# Mutations in an antibody Fv modelled against a DUF5776 domain-containing protein

The starting design is an antibody Fv that sits with loops from both chains against its target, a DUF5776 domain-containing protein from Bacillales. Every reported effect rests on a computed assessment of a predicted structure, with nothing measured.

Target sequence: PRKVKTLVQCDLYNSVDFTEKHKTGGTYPPGTIFTISGMGKTKGGTPRLKTKSGYYLTANTKFVKKI

Starting design: VH: EVQLLESGPGLVKPSQTLSLTCTVSGGSISSGDYEWSWIRQHPGKGLEWIGYIDSSGRAKYNPSLKSRVAMSVDTSKNQFSLTLSSVTAADTAVYYCARFLLSYRYFDIWGQGTLVTVSS VL: DIQMTQSPSSLSASVGDRVTIACRASQSVALALNWYQQKPGKAPKLLIYAADTLYSGVPSRFSGSGSGTDFTLTISSVRPEDFATYFCQQKTGNRSTFGQGTKVDIK

Predicted complex (target, then binder):
């Protein structure tokens, strides 16, 4: 199982599109650990991490790191 | 290459509504990768974030301006717009539209800016 | 709201000088801090994001450091094209804030 740790405050989204309507409302401080179940991408090709709970998180390694 | 260009009247009378449009060329406004932002700069001063609108049509605004500001997006024209009501001389500034890239968390593309003067 | 305070507000430098600009956030932004350069009459341009990462095409004489609340932009050897105003910027949640700017003038 793949895990990442946040390096900045991150939101979770119910879509690969990180628009306001897709925010789950949860805000997660730096140091939060997520278990990753998969990946998705936007129409433009931007990768997103899919968490175990089925929500999407940034895939940018400046903002999350593998652990 | 993606470019952003501000348009609208350069002179607005006090108490009127300032209206600006940003036209996006070389790319699509419909992408979920971006927030479409307005930022202004008062003469000789720093940058003030006004707010953004995203492709879903939802906007977030600077709390200090929220009561007077509205934004909209027109995907068929590849444009997004700003209105600021009840303007005063304090609203005189260069207004920039800018694209915020969500995956990298920065403003990567800015328009050239348009000066709006509020004067009788 | 997270306020960003830059210091100094202005400085003078000669070509070849090392220039250091500070940015302080009122609350931690972790490493989510960007730097922009603005020349007179022009829109800002991104230099550095995520505190220390150079944007594509930015000369290596620019560097960034810091995390949390205290950040620094350094120009190791100032060139004539570097005389400009520099802004730090953060976005926490849905709100962006900029520092008030630091003007770097030729001495």
């Amino acid at each position: 199982p793949r895990k990442v740790k946040t390096l900045v405050q991150c939101d979770l989204y119910n879509s690969v599109d990180f628009t306001e309507k897709h925010k789950t409302g949860g805000t997660y401080p730096p140091g939060t650990i997520f278990t990753i179940s998969g990946m998705g991408k936007t129409k433009g090709g931007t990768p997103r991490l899919k968490t175990k709970s089925g929500y999407y998180l940034t895939a940018n390694t400046k903002f999350v790191k593998k652990i | 290459e993606v470019q952003l260009l501000e348009s609208g009247p350069g002179l607005v009378k006090p108490s009127q509504t300032l209206s600006l449009t940003c036209t996006v060329s070389g790319g699509s406004i419909s992408s979920g990768d971006y927030e479409w932002s307005w930022i202004r700069q008062h003469p000789g001063k720093g940058l003030e974030w006004i707010g953004y609108i995203d492709s879903s049509g939802r906007a977030k605004y600077n709390p200090s301006l929220k009561s007077r500001v509205a934004m909209s997006v027109d995907t068929s024209k590849n444009q997004f717009s700003l209105t600021l009501s009840s303007v005063t001389a304090a609203d005189t500034a260069v207004y920039y539209c800018a694209r915020f890239l969500l995956s990298y968390r920065y403003f990567d593309i800015w328009g050239q800016g348009t000066l709006v003067t509020v004067s009788s | 709201d997270i306020q960003m305070t830059q210091s100094p507000s202005s400085l003078s430098a000669s070509v070849g000088d090392r220039v250091t600009i500070a940015c302080r956030a009122s609350q931690s932004v972790a490493l989510a801090l960007n730097w922009y350069q603005q020349k007179p009459g022009k829109a800002p341009k991104l230099l550095i994001y995520a505190a220390d990462t150079l944007y594509s095409g930015v000369p290596s004489r620019f560097s960034g450091s810091g995390s949390g609340t205290d950040f620094t932009l350094t120009i190791s050897s100032v060139r004539p094209e570097d005389f400009a105003t520099y802004f730090c910027q953060q976005k926490t949640g849905n709100r962006s804030t900029f520092g008030q700017g630091t003007k770097v003038d030729i001495k």

Numbering is sequential along each chain, and binder residues are labelled heavy or light. Heavy CDR1 meets target Phe18, Thr42, Thr46 and Arg48, while heavy CDR2 lies along target Thr19, Glu20 and Lys21. Heavy CDR3 reaches target Gln9, Phe18, Asn60 and Phe63. The light chain covers target Val8, Pro30, Lys62 and Phe63. Each variant is built from and compared with the incumbent, the best design so far.

## 1. Heavy R105L

Heavy Arg105, which hydrogen-bonds to the backbone of target Gln9 and rests on target Phe63, becomes leucine. The variant is predicted to bind far worse, and arginine stays. No reliable binding arrangement emerges. Leucine's side chain cannot donate a hydrogen bond, so an anchor is probably lost.

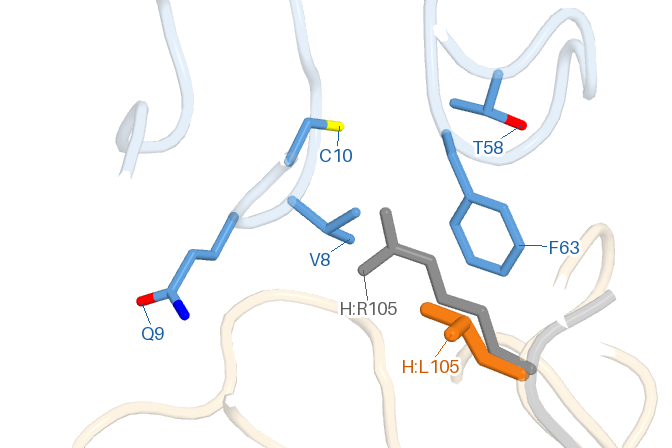
Heavy R105L, with the old side chain in gray, the new one in orange and target residues including Gln9 and Phe63 in blue. In every panel, a dashed line is a polar contact in that particular model; the text follows the consensus of the predictions, so the two can differ.

## 2. Heavy G32E + heavy S56T

Heavy Gly32 shares a backbone hydrogen bond with target Phe18, and heavy Ser56 lies against target Lys21. Changing them to glutamate and threonine gives a large predicted loss, and neither is kept. The complex cannot be placed with confidence. Glutamate may crowd the site or repel target Asp17, but the two mutations cannot be separated.

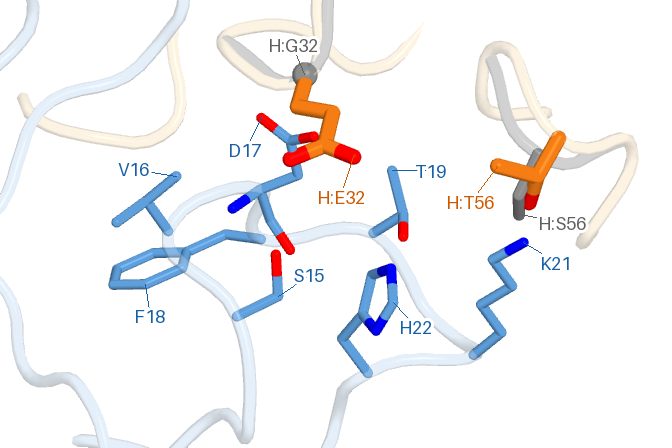
Heavy G32E + heavy S56T, laid onto the earlier design's pose, with target Asp17, Phe18, Thr19 and Lys21.

## 3. Heavy E35D

Heavy Glu35, close to the like charge of target Glu20, is shortened to aspartate. The variant comes out behind in the prediction and is dropped. Heavy Asp35 has no consistent target contact. Separating two acids would ordinarily help, so the contacts do not explain this result.

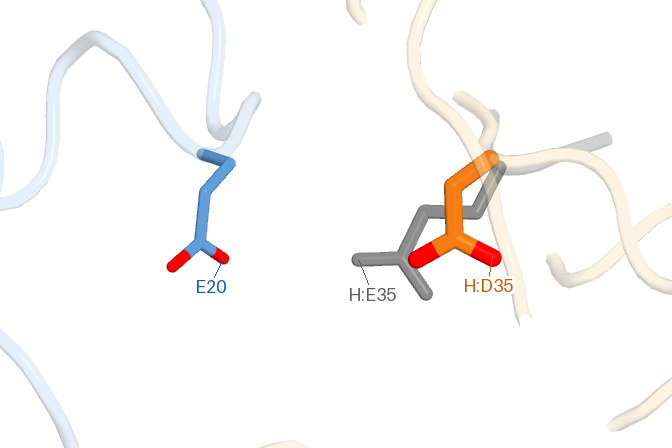
Heavy E35D with target Glu20.

## 4. Heavy Y104G

Heavy Tyr104 in CDR3 only grazes target Asn60 and Phe63. Replacing it with glycine is predicted to strengthen binding, and the variant becomes the incumbent. Glycine touches the same residues just as lightly, while heavy Asp33 loses its salt bridge to target Arg48. The contacts do not account for the gain; removing the ring may let the loop settle more comfortably.

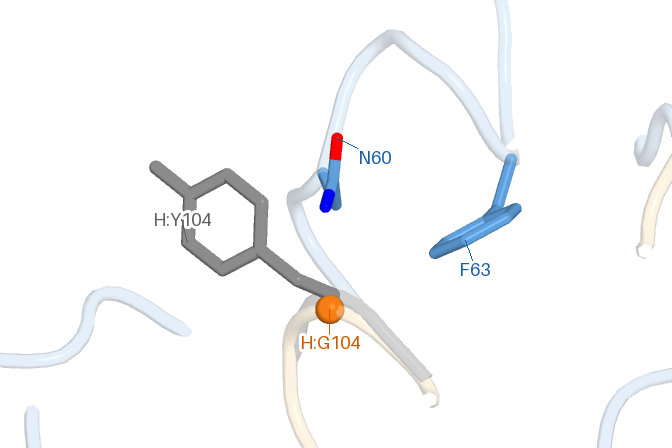
Heavy Y104G with target Asn60 and Phe63.

## 5. Light T92G

Light Thr92 in CDR3, in marginal contact with target Gln9, becomes glycine. Predicted binding is essentially unchanged, so threonine remains. Glycine is equally peripheral, although the heavy Gly32 backbone gains a hydrogen bond to target Arg48 and heavy Arg105 meets target Val8. The threonine side chain seems to contribute little.

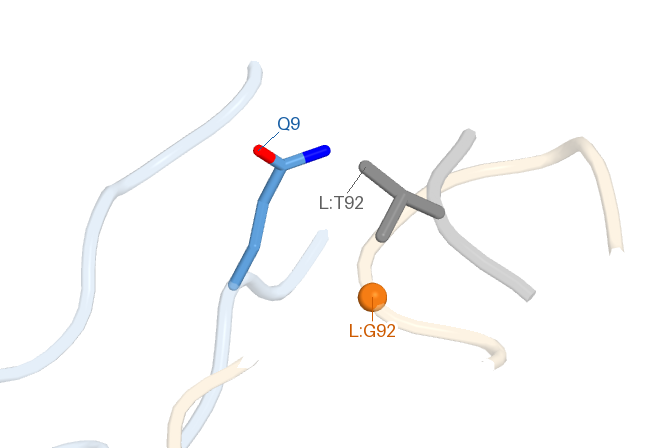
Light T92G with target Gln9.

## 6. Heavy L102N

Heavy Leu102 in CDR3 leans on target Phe18. With asparagine in its place, the variant falls far behind in the prediction and is discarded. Its position on the target is uncertain. A polar amide is probably a poor substitute for a hydrocarbon side chain beside an aromatic ring.

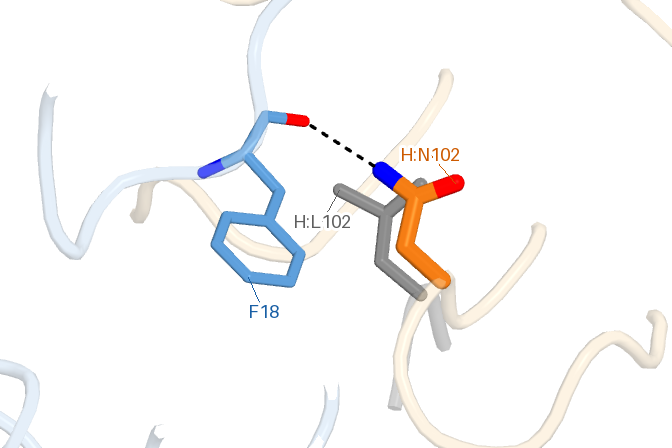
Heavy L102N with target Phe18.

## 7. Heavy G32Y + light N94R

In the incumbent, heavy Gly32 brushes target Asp17, Phe18 and Thr19, and light Asn94 skims target Glu20 and Lys23. Introducing tyrosine and arginine, respectively, is predicted to weaken binding greatly, and the incumbent stands. There is no dependable complex to inspect. Tyrosine may be too bulky, or arginine may repel target Lys23, but neither can be singled out.

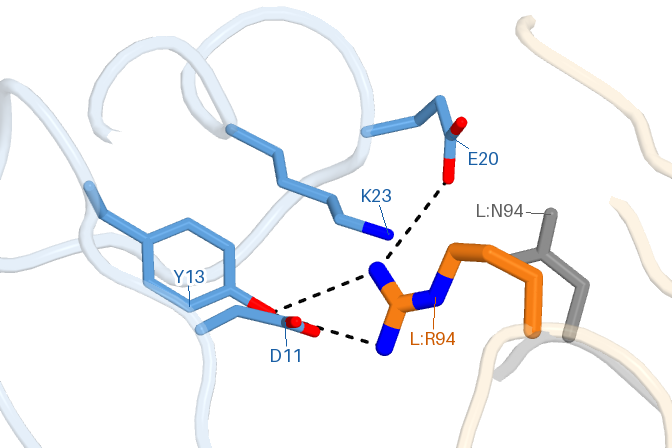
Light N94R with target Asp11, Tyr13, Glu20 and Lys23.

## 8. Heavy G32S

Heavy Gly32, still only loosely touching target Asp17, Phe18 and Thr19, becomes serine. The result is a predicted gain, and the mutation is carried forward. Serine sits against target Asp17 and hydrogen-bonds to it, suggesting that a small donor suits this carboxylate. Elsewhere, heavy Ser56 gains contact with target Thr19, and heavy Asp33 loses its packing against target Thr42.

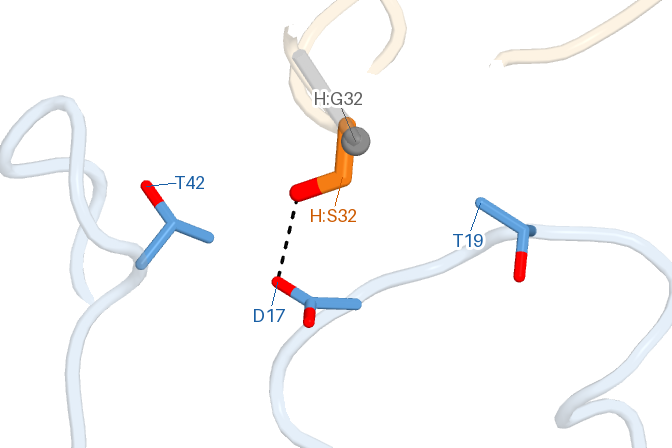
Heavy G32S with target Asp17, Thr19 and Thr42.

## 9. Heavy R105L

Leucine again replaces heavy Arg105, which in the updated incumbent still engages the target Gln9 backbone and Phe63 ring. The predicted loss is large, and arginine is retained. Leucine keeps the ring contact, and light Ala30 gains packing against target Pro30, but the hydrogen bond disappears. Nonpolar contact alone appears insufficient here.

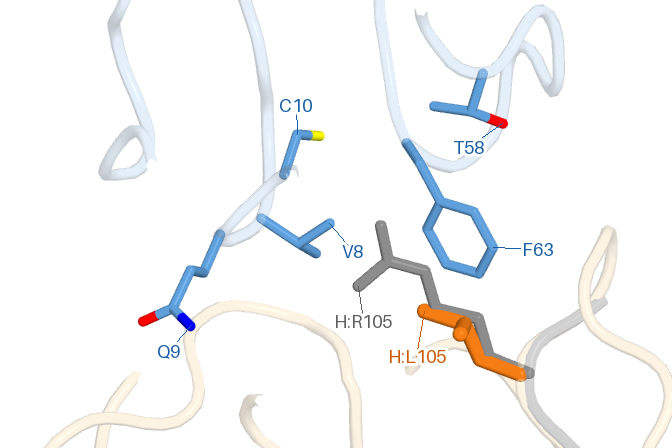
Heavy R105L with target Val8, Gln9 and Phe63.

## 10. Heavy S103W + heavy R105M

Heavy Ser103, whose backbone hydrogen-bonds to target Asn60, becomes tryptophan, while heavy Arg105, the partner of target Gln9 and Phe63, becomes methionine. The pair is predicted to bind much worse and is set aside. The Fv docks differently, with tryptophan against target Val4, Leu49 and Lys66 and methionine just reaching target Pro47. Losing arginine could be enough to explain the loss, though tryptophan's bulk may contribute.

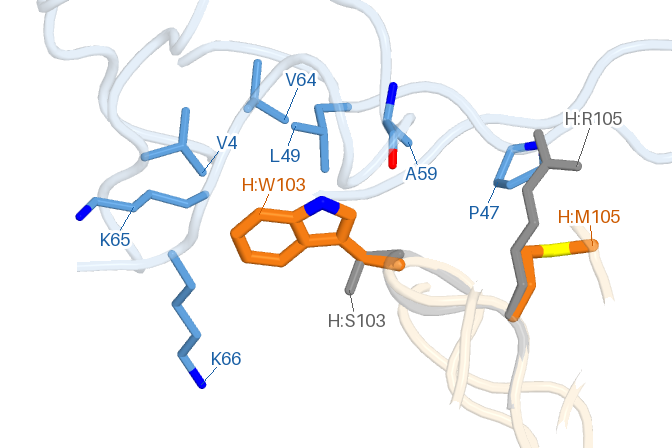
Heavy S103W + heavy R105M, with the earlier binder laid onto the variant's pose, near target Val4, Pro47, Leu49 and Lys66.

## 11. Light L31Y

Light Leu31 in CDR1 nestles against target Leu7, Val8 and Phe63. Tyrosine here is predicted to weaken binding sharply and is not adopted. The modelling finds no convincing placement. This nonpolar patch may be unable to accommodate a rigid, hydroxyl-tipped ring.

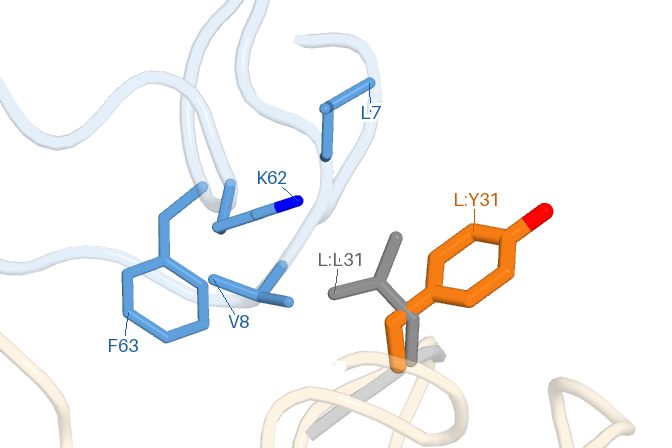
Light L31Y, laid onto the earlier design's pose, with target Leu7, Val8, Lys62 and Phe63.

## 12. Heavy S56D

Heavy Ser56 in CDR2, now touching target Thr19 and Lys21, becomes aspartate. The variant comes out ahead in the prediction and takes over as incumbent. Aspartate preserves both contacts, adding a hydrogen bond to the threonine and a salt bridge to the lysine. These polar interactions probably underlie the gain.

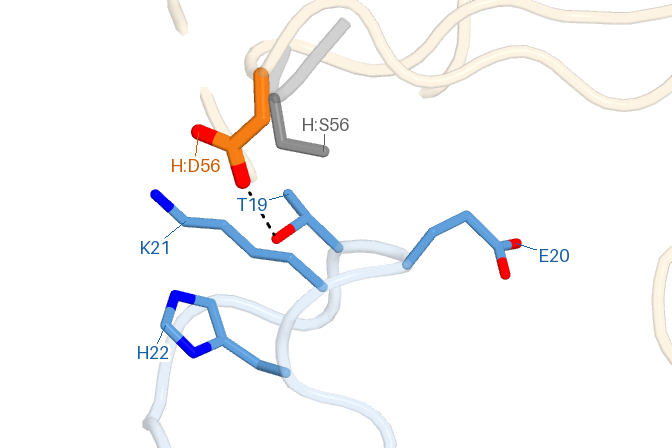
Heavy S56D with target Thr19, Glu20, Lys21 and His22.

## 13. Heavy S32F

Heavy Ser32, hydrogen-bonded to target Asp17, becomes phenylalanine. A large predicted loss follows, so serine stays. The ring lies against target Asp17 and Thr19 without the hydrogen bond. Covering a carboxylate with a bulky nonpolar group is likely costly.

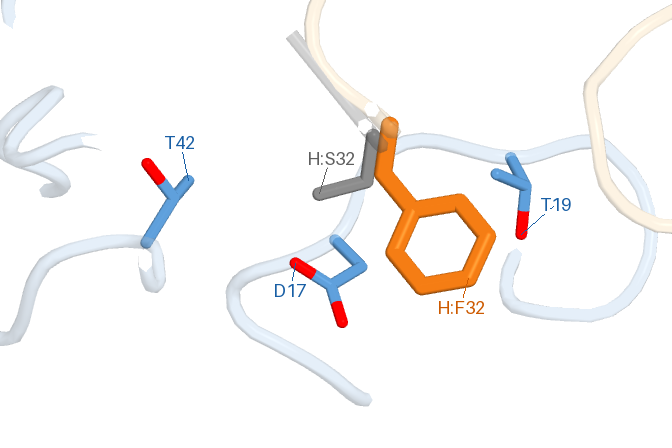
Heavy S32F with target Asp17, Thr19 and Thr42.

## 14. Heavy R105I

Heavy Arg105, spanning the target Gln9 backbone and Phe63, becomes isoleucine. This variant is predicted to bind far worse and is dropped. Like leucine, isoleucine touches the ring but forms no hydrogen bond, supporting the inference that arginine's reach and polar tip matter.

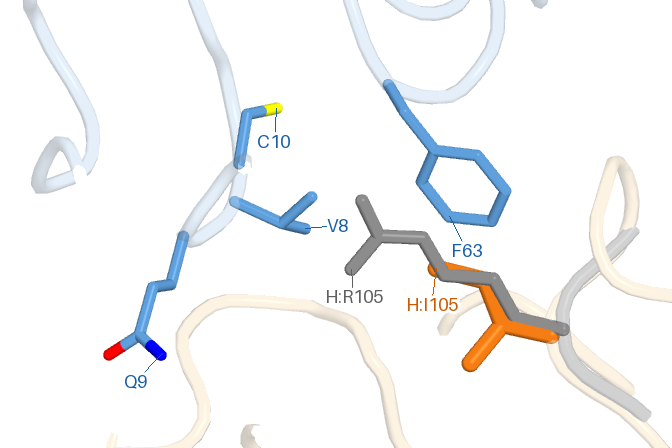
Heavy R105I with target Val8, Gln9, Cys10 and Phe63.

## 15. Heavy S103D + light L31I

Heavy Ser103 bonds through its backbone to target Asn60, and light Leu31 contacts target Leu7, Val8 and Phe63. Changing them to aspartate and isoleucine is predicted to strengthen binding, and both join the incumbent.

Heavy Asp103 keeps the backbone bond and adds a salt bridge to target Arg48, a hydrogen bond to target Thr58 and packing against target Thr46. Light Ile31 retains only target Val8, which heavy Arg105 now also touches. Packing is lost between heavy Leu102 and target Phe18, and between light Ala50 and target Lys62. The new polar network is a plausible source of the gain, but neither mutation is tested alone.

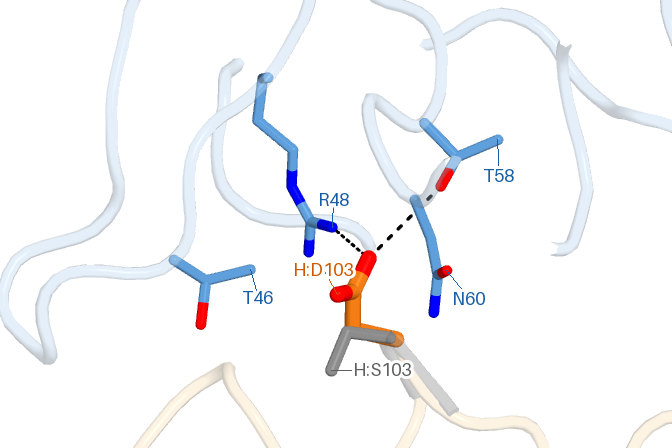
Heavy S103D with target Thr46, Arg48, Thr58 and Asn60.

## 16. Light T53V

Light Thr53 in CDR2, which touches and hydrogen-bonds to target Lys62, becomes the similarly shaped valine. The variant is predicted to bind worse, and threonine is kept. Packing survives but the hydrogen bond does not, pointing to the hydroxyl as the useful feature.

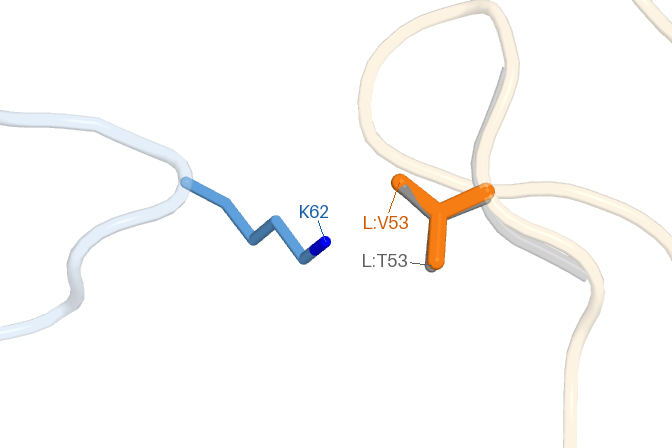
Light T53V with target Lys62.

## The final design and what the target favors

The best design is variant 15, carrying heavy G32S + heavy S56D + heavy S103D + heavy Y104G + light L31I. It is predicted to bind far better than the starting design, and its interface is modelled with confidence.

Final design: VH: EVQLLESGPGLVKPSQTLSLTCTVSGGSISSSDYEWSWIRQHPGKGLEWIGYIDSDGRAKYNPSLKSRVAMSVDTSKNQFSLTLSSVTAADTAVYYCARFLLDGRYFDIWGQGTLVTVSS VL: DIQMTQSPSSLSASVGDRVTIACRASQSVAIALNWYQQKPGKAPKLLIYAADTLYSGVPSRFSGSGSGTDFTLTISSVRPEDFATYFCQQKTGNRSTFGQGTKVDIK

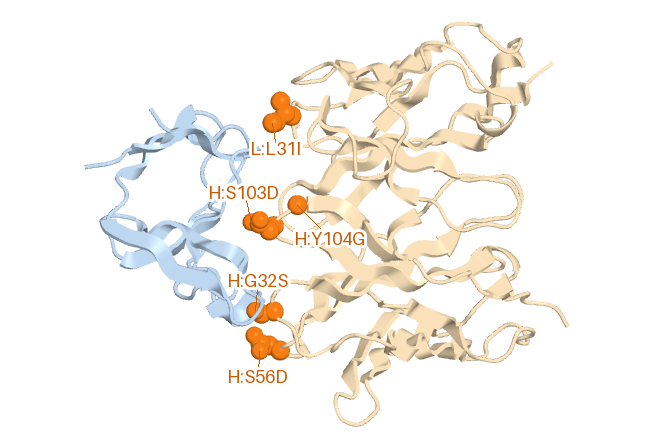
The final complex, with the target in pale blue, the binder in pale orange and side chains that differ from the start as orange spheres.

The predictions favor well-placed polar groups: arginine at heavy 105 for the target Gln9 backbone and Phe63, a small hydrogen-bond donor at heavy 32 for target Asp17, and a hydroxyl at light 53 for target Lys62. Aspartate suits heavy 56 beside target Thr19 and Lys21, although its salt bridge is absent from the final model. Aspartate also fits heavy 103 beside target Arg48 and Thr58, on the evidence of a paired change. Heavy Asp33 bonds to target Thr42 and Thr46, and heavy Tyr52, Asp54, Arg58 and Lys60 surround target Glu20, but these positions are untested.

Elsewhere, the predictions prefer aliphatic side chains at light 31 and heavy 102, glycine over tyrosine at heavy 104, and glutamate over aspartate at heavy 35. They disfavor nonpolar replacements at heavy 105 or light 53, large residues at heavy 32, tyrosine at light 31 and asparagine at heavy 102.